Target, a bacterial nucleotidyltransferase domain-containing protein: MDDTYIYSLAEEIKRKFNPEKIILFGSYAYGTPGEDSDIDLLVIMDTDLSVKEQAFLIRRELNSSIPIDILVKTPGEIEERFKLGDFFIKKIIEKGIVL

Starting nanobody, numbered sequentially along the chain: EVQLVESGGGVVQPGGSLRLSCAASGSTYDINFMAWYRQAPGKQRELVALIFLTTLIISADSVKGRFTISRVNAKDTVYLQMNSLRPEDTALYYCYMTGQHGLSQSDYWGQGTLVTVSS

Here is the predicted structure of the unmutated complex.
């Protein structure tokens, strides 16, 4: 699957959920994806739901032949985790691919 | 090959101000993450402030309210406005950026610009 497919997933999320940003991370962004690799997406958005519930709704609306892992964080959570030195969040912001 | 060129460092009295700038040259990459780090003699390099895209701005607690990071949307240039400078702000200040092209990512460091806040 090429870059066009990943960008098309991001466009569907943008259209349906209007997030602030979508960032690709994991093997499709930093590594060499294998046949069983997930597409890992960080979706930065405000939400009235828990972030886990919001991630479930986003995943449900996508129709993908490749497994997708959705992580939702609010803008405030991103700032907080970065200040706490959360290496996982810092790597995504510094090294991820903005979609 | 992207090169980062920093400028604006110098010697100032406590309470003074400086404006650092850093420009990326030599690439058509999309620069999405820009930051300033600093390193004082004998200390570890630490984050001062960052800007992700145009809207997510994070500053270290030690500079909050005194330093402002900004970028020029039409250029790959980042600024650090430093106000109310203190002797503890004395350090070598480094520009850092990441750029992307498609799904490829690279990062870049500047050589540093020295800021000295006189005793």
């Amino acid at each position: 699957m090429d870059d066009t497919y990943i960008y098309s997933l991001a466009e569907e999320i943008k259209r349906k959920f209007n997030p602030e940003k979508i960032i690709l991370f994991g093997s499709y962004a930093y590594g060499t994806p294998g046949e069983d690799s997930d597409i890992d997406l960080l979706v930065i958005m405000d939400t009235d739901l828990s972030v886990k519930e919001q991630a479930f709704l986003i995943r449900r609306e996508l129709n993908s032949s490749i497994p997708i892992d959705i992580l939702v964080k609010t803008p405030g959570e991103i700032e907080e985790r970065f200040k706490l030195g959360d290496f996982f969040i810092k790597k995504i912001i510094e090294k991820g691919i903005v979609l | 090959e992207v090169q980062l060129v920093e400028s604006g460092g110098g010697v100032v009295q406590p309470g003074g101000s400086l404006r650092l700038s850093c420009a990326a040259s030599g690439s058509t990459y999309d620069i999405n993450f820009m930051a300033w780090y600093r390193q004082a003699p004998g200390k570890q390099r630490e984050l001062v402030a960052l800007i992700f895209l145009t809207t997510l701005i994070i500053s270290a607690d030690s500079v909050k309210g005194r330093f402002t990071i900004s970028r020029v949307n039409a250029k790959d240039t980042v600024y650090l406005q430093m106000n109310s400078l203190r002797p503890e702000d004395t350090a070598l200040y480094y520009c850092y950026m990441t750029g992307q092209h498609g799904l490829s990512q690279s990062d870049y460091w500047g050589q540093g610009t020295l800021v000295t806040v006189s005793s």

All structures and outcomes here are computed predictions, and none has been confirmed by experiment.

## Variant 1

Applied to the starting binder, Asp30→Arg/Leu103→Phe is predicted to benefit binding. In CDR3, Leu103 touches target Asp3, Tyr7 and Leu24; the larger phenylalanine keeps these and adds Ile6, Ile97 and Leu99, plausibly filling a hydrophobic patch more completely. In CDR1, Arg30 reaches target Val98, where aspartate had no steady partner. Both mutations carry forward.

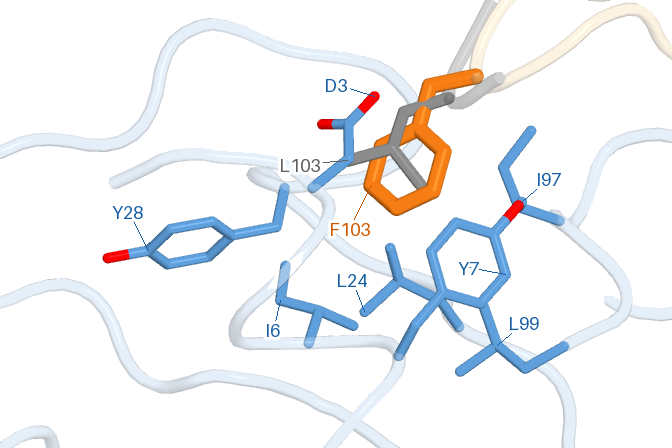
Leu103→Phe beside target Ile6, Tyr7, Leu24, Ile97 and Leu99, with the old side chain gray, the new one orange and target residues blue. The close-ups each come from a single predicted structure, whose polar contacts are dashed; the text follows the consensus of the predictions, so the two can differ.

## Variant 2

For Phe33→Ile/Leu53→Ile/Leu56→Lys/Gln100→Asp, the prediction is a large decrease in binding. No reliable pose emerges, so only the old contacts offer clues. Gln100 hydrogen-bonds to the backbone of target Val98, which the shorter aspartate may be unable to do, and Lys56 puts a charge where leucine lay against target Ile78.

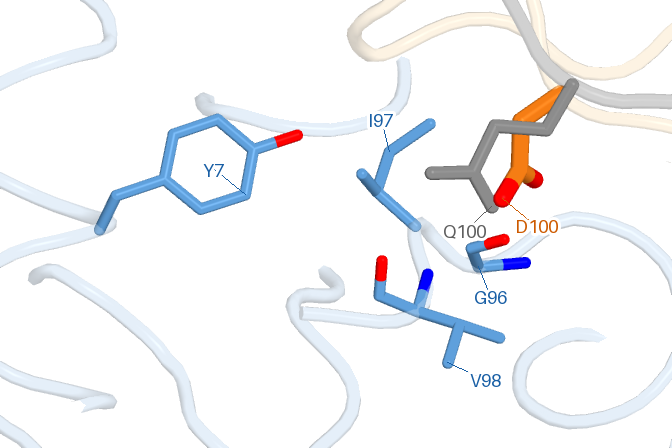
Gln100→Asp, laid onto the earlier pose, near target Tyr7, Ile97 and Val98.

## Variant 3

If Phe52→Leu/Phe103→Leu is applied to the best design so far, binding is expected to go down. In CDR2, position 52 lets go of target Ile23 and Ile93, while position 103 loses Ile6, Tyr7, Ile97 and Leu99. Hydrogen bonds appear elsewhere, but apparently cannot make up for the surface the two rings covered.

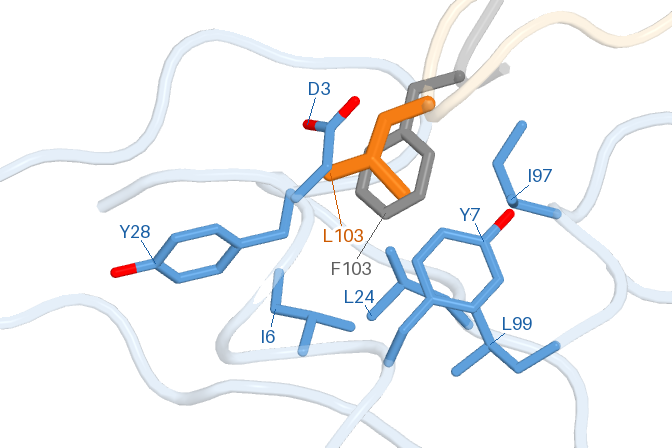
Phe103→Leu near target Asp3, Ile6, Tyr7 and Leu24.

## Variant 4

Phe52→Trp/Thr98→Ile makes the binder a better predicted partner for the target. Tryptophan keeps target Ile23 and Ile93, trades Val98 for Ile44, and hydrogen-bonds to the Ile93 backbone, something phenylalanine's ring cannot do. In CDR3, Ile98 replaces threonine's hydrogen bond to the target Glu94 backbone with packing against that residue. The pair is kept, though their separate contributions are unknown.

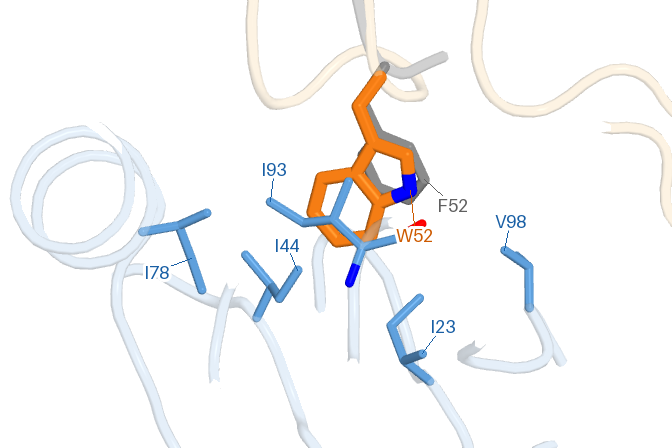
Phe52→Trp among target Ile23, Ile44, Ile78 and Ile93.

## Variant 5

With Phe33→Leu/Leu56→Ile/Gly99→Thr/Gln105→Leu in place, the binder is predicted to outbind the best design so far. In CDR2, position 56 moves from target Glu79 and Phe82 to Ile44, Pro75 and Ile78, a good match for an aliphatic side chain. Leu105 in CDR3 gives up glutamine's hydrogen bonds to the target backbone but still rests on Lys95 and Ile97. Leu33 only grazes target Ile93, and Thr99, like the glycine, has no steady partner. All four carry forward.

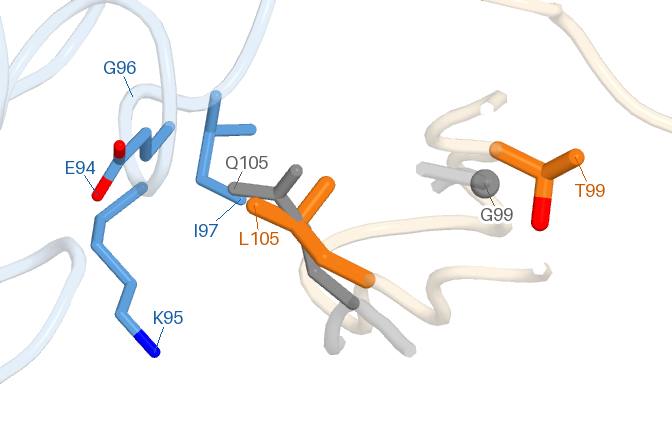
Gln105→Leu and Gly99→Thr near target Glu94, Lys95 and Ile97.

## Variant 6

The Leu33→Gln/Ser59→Asp/Gln100→Val/Leu105→Phe mutant looks like a large step backward in predicted binding. The model cannot place it with confidence. Valine has no polar side chain to reproduce Gln100's hydrogen bond to target Val98, and Ser59, whose backbone bonded to target Lys83, changes too. Any of the four could contribute.

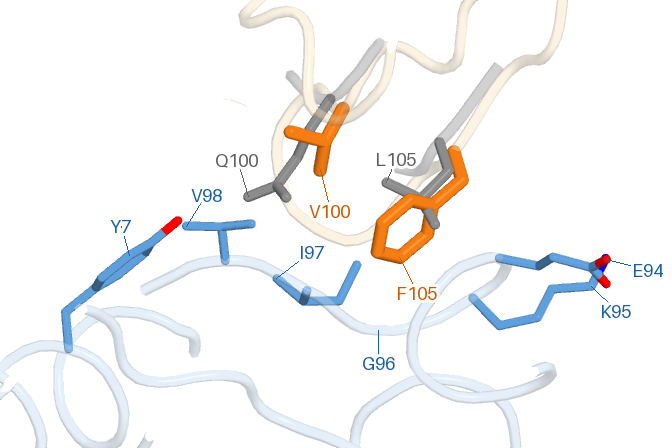
Leu105→Phe and Gln100→Val, laid onto the earlier pose, near target Lys95, Ile97 and Val98.

## Variant 7

Applied to the best design so far, Leu33→Met/Leu105→Phe is predicted to be detrimental to binding. Methionine skims target Ile93 as leucine did, and Phe105 adds target Gly96 to Lys95 and Ile97. The contacts do not explain the decline: touching more residues need not mean fitting better.

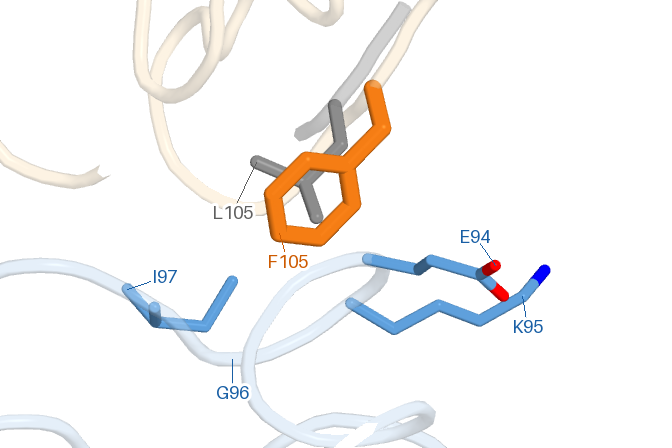
Leu105→Phe beside target Lys95, Gly96 and Ile97.

## Variant 8

For Arg30→Ser/Thr55→Ile/Gln100→Thr/Phe103→Tyr, computed binding decreases sharply. Ser30 and Thr100 both lose hold of the target, removing their predecessors' packing on Val98 and the hydrogen bond to its backbone. Tyr103 loses target Ile6 and Leu99, perhaps because its hydroxyl sits poorly among nonpolar residues. Ile55's new contact with target Lys21 seems little compensation.

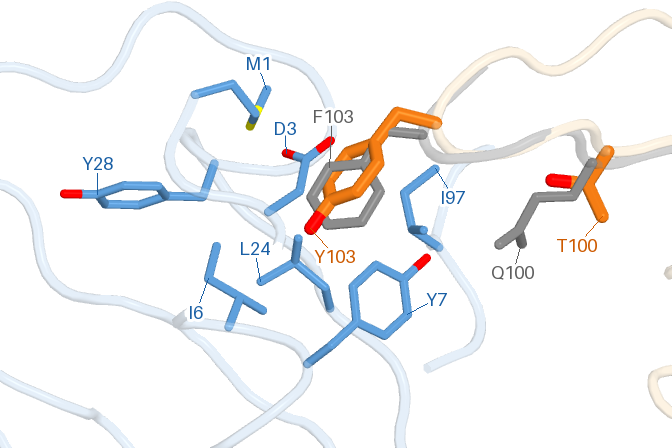
Phe103→Tyr and Gln100→Thr near target Ile6, Tyr7, Leu24 and Ile97.

## Variant 9

If Leu53→Pro/Leu105→Ile is applied, binding is expected to fall steeply. There is no trustworthy pose to inspect. Leu53 lay against target Lys21 and Ile23, and proline's constrained backbone could distort CDR2 right beside Trp52. Isoleucine's branch near the backbone might also fit target Lys95 and Ile97 less well.

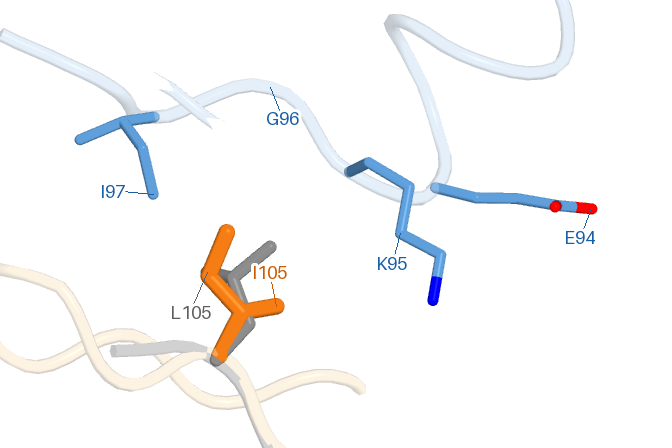
Leu105→Ile, laid onto the earlier pose, near target Lys95 and Ile97.

## Variant 10

Leu33→Val/Leu53→Asn/Thr55→Ile/Ile98→Leu makes the binder bind worse in the model. Polar Asn53 keeps target Lys21 but loses the hydrophobic Ile23, and the binder's Leu50 leaves target Phe82. These losses are plausible causes, since Val33 and Leu98 keep their predecessors' contacts and Ile55 sits more firmly on target Glu20.

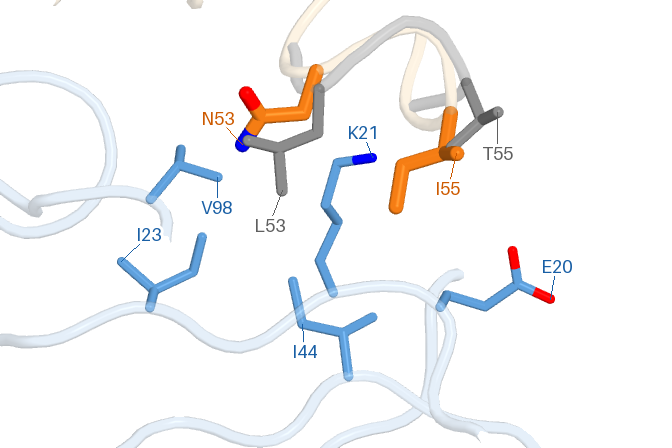
Leu53→Asn and Thr55→Ile near target Glu20, Lys21 and Ile23.

## Variant 11

With Trp52→Phe/Ile56→Leu/Phe103→Leu/Leu105→Pro in place, the binder is predicted to fall far short of the best design so far. Phe52 gains target Val98 but loses Ile44, Ile78 and Ile92, and Leu56 retains only Ile78. Leu103 drops target Ile6, Leu24 and Leu99, while Pro105 hardly reaches Lys95 and Ile97. Hydrophobic packing thins in both loops at once.

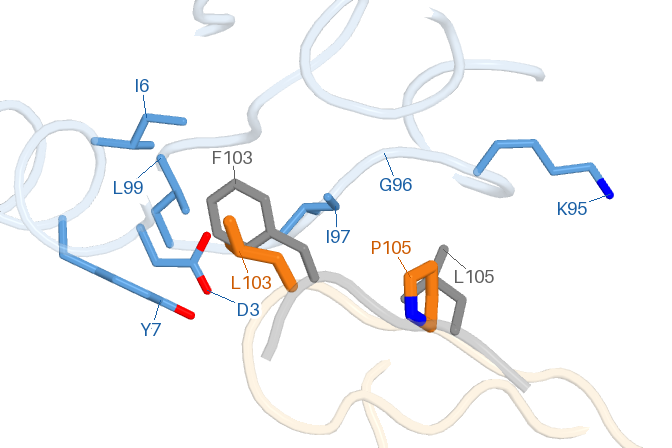
Phe103→Leu and Leu105→Pro near target Ile6, Tyr7, Lys95 and Ile97.

## Variant 12

The Phe103→Leu/Leu105→Ala mutant looks like a step backward for predicted binding. Leu103 again misses target Ile6, Leu24 and Leu99, and alanine only brushes Lys95 and Ile97. Both replacements are nonpolar, which suggests that reach matters here as well as hydrophobicity.

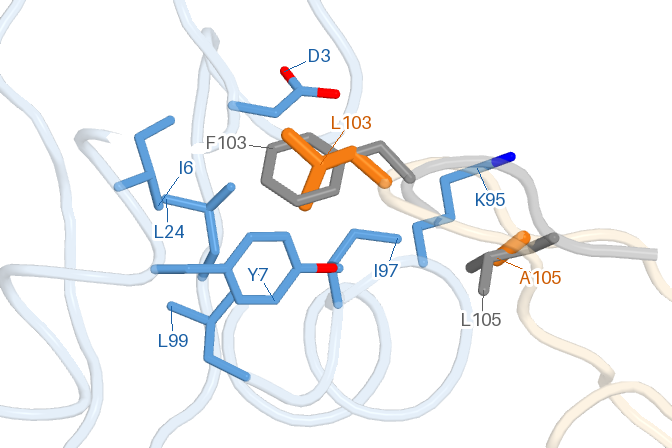
Phe103→Leu and Leu105→Ala near target Ile6, Leu24, Lys95 and Leu99.

## Variant 13

Applied to the best design so far, Ile98→Val/Phe103→Met/Ser104→Thr/Leu105→Ala is predicted to be roughly neutral for binding, and is not kept. Long, flexible methionine preserves all of phenylalanine's contacts. The binder's Val98 still meets target Glu94, Thr104 grazes Ile97, and Ala105 holds only Lys95. Since variant 12 also carries Ala105, the comparison suggests that coverage at 103 matters more than aromaticity, though the other mutations prevent a clean test.

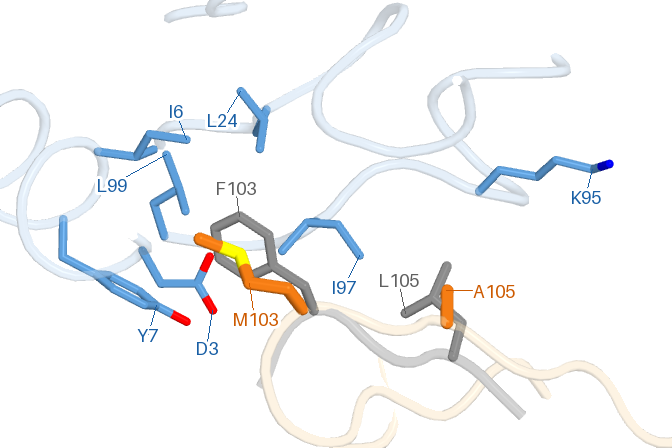
Phe103→Met and Leu105→Ala near target Ile6, Leu24, Lys95 and Leu99.

## Variant 14

For Ile58→Val/Ile98→Ala, the modelled change in binding is a decrease. One carbon shorter, Val58 in CDR2 keeps target Glu79 and Phe82 but loses Lys83. Ala98 no longer reaches target Glu94. Charged residues have nonpolar stems to pack against, and both truncations probably sacrifice such packing.

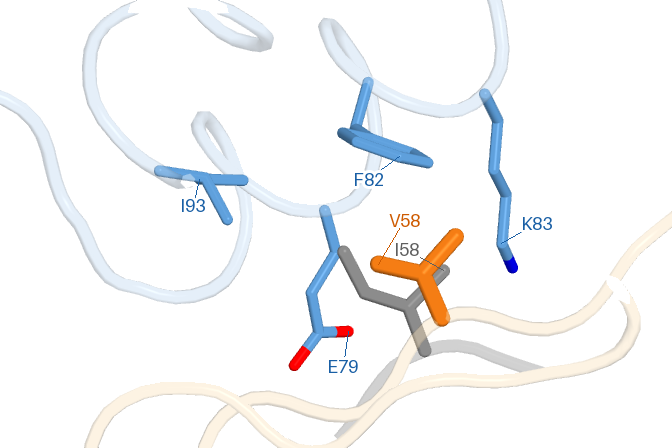
Ile58→Val beside target Glu79, Phe82 and Lys83.

## Variant 15

If Thr54→Gly/Ile56→Leu/Ser104→Thr/Leu105→Lys is applied, binding is expected to go down. Leu56 keeps target Pro75 but loses Ile44 and Ile78, so side-chain shape seems to count even at equal size. Lys105 retains leucine's packing and hydrogen-bonds to the target Lys95 backbone, but brings two positive charges near each other. Positions 54 and 104 have no steady contact before or after.

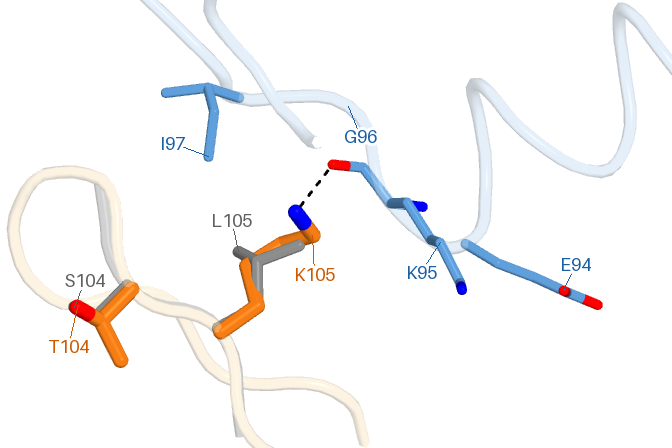
Leu105→Lys and Ser104→Thr near target Lys95, Gly96 and Ile97.

## Variant 16

Asn32→Tyr/Trp52→Phe makes the binder a much weaker predicted partner. In CDR1, asparagine only skimmed target Gly96 and Val98, whereas tyrosine hydrogen-bonds to the Gly96 backbone and leans on Val98. Phe52, however, loses target Ile44, Ile78 and Ile92, and neighboring Leu53 slips from Ile23 to Val98. Losing the larger ring is the likelier cause.

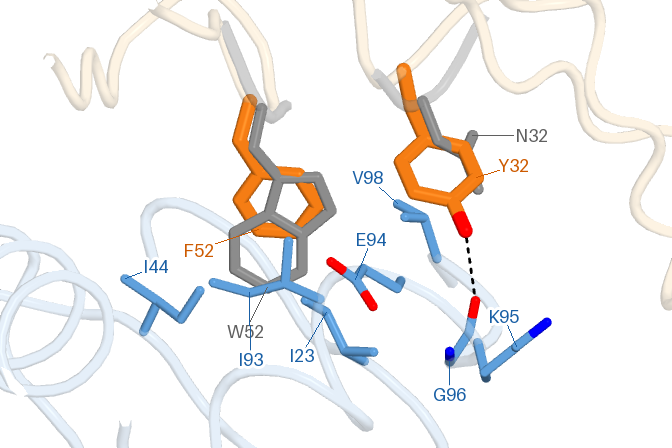
Trp52→Phe and Asn32→Tyr near target Ile23, Ile44, Ile93 and Val98.

## Variant 17

With Trp52→Phe/Ile98→Thr/Phe103→Leu/Leu105→Pro in place, the binder is predicted to trail the best design so far by a wide margin. Phe52 holds only target Ile23 and Ile93, and Leu103 only Asp3, Tyr7 and Ile97. Thr98 scarcely meets target Glu94, and Pro105 loses Lys95. As in variant 11, both main hydrophobic anchors shrink together, which probably accounts for much of the loss.

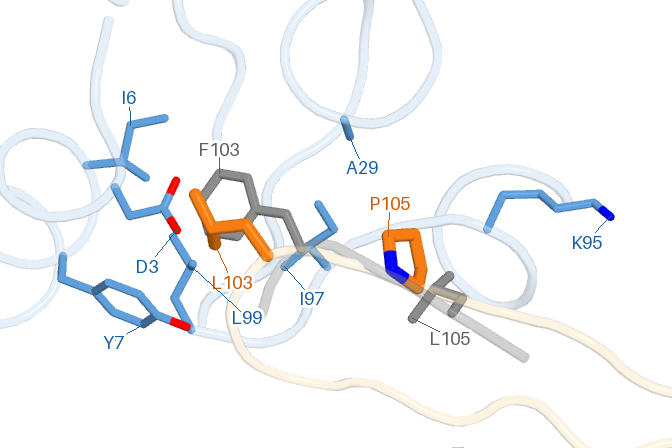
Phe103→Leu and Leu105→Pro near target Tyr7, Lys95, Ile97 and Leu99.

## What the target wants

The best design overall is variant 5, which includes the mutations of variants 1 and 4. Its interface is modelled with confidence, and its predicted binding is far better than the starting nanobody's.

Final sequence: EVQLVESGGGVVQPGGSLRLSCAASGSTYRINLMAWYRQAPGKQRELVALIWLTTIIISADSVKGRFTISRVNAKDTVYLQMNSLRPEDTALYYCYMITQHGFSLSDYWGQGTLVTVSS

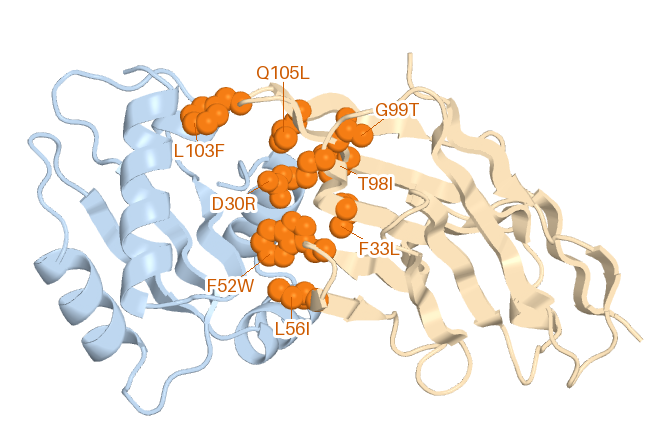
The final complex, with the target pale blue, the binder pale orange and side chains that differ from the start as orange spheres.

The predictions favor two large hydrophobic anchors on the binder. Tryptophan at 52 spans target Ile23, Ile44, Ile78, Ile92 and Ile93. Phenylalanine at 103 covers the patch around target Ile6, Tyr7, Leu24, Ile97 and Leu99, and methionine may serve there too.

Around these, they favor well-fitted aliphatic side chains: Leu53 on target Lys21 and Ile23, Ile56 on Ile44, Pro75 and Ile78, Ile58 on Glu79, Phe82 and Lys83, Ile98 on Glu94, and Leu105 on Lys95 and Ile97. Gln100, with its hydrogen bond to the target Val98 backbone, appears worth keeping: every variant replacing it fares far worse, although it never changes alone.

The predictions disfavor smaller rings at 52, leucine or tyrosine at 103, proline at 53 or 105, and trading hydrophobic coverage for extra hydrogen bonds. Because every variant combines mutations, each preference remains an inference.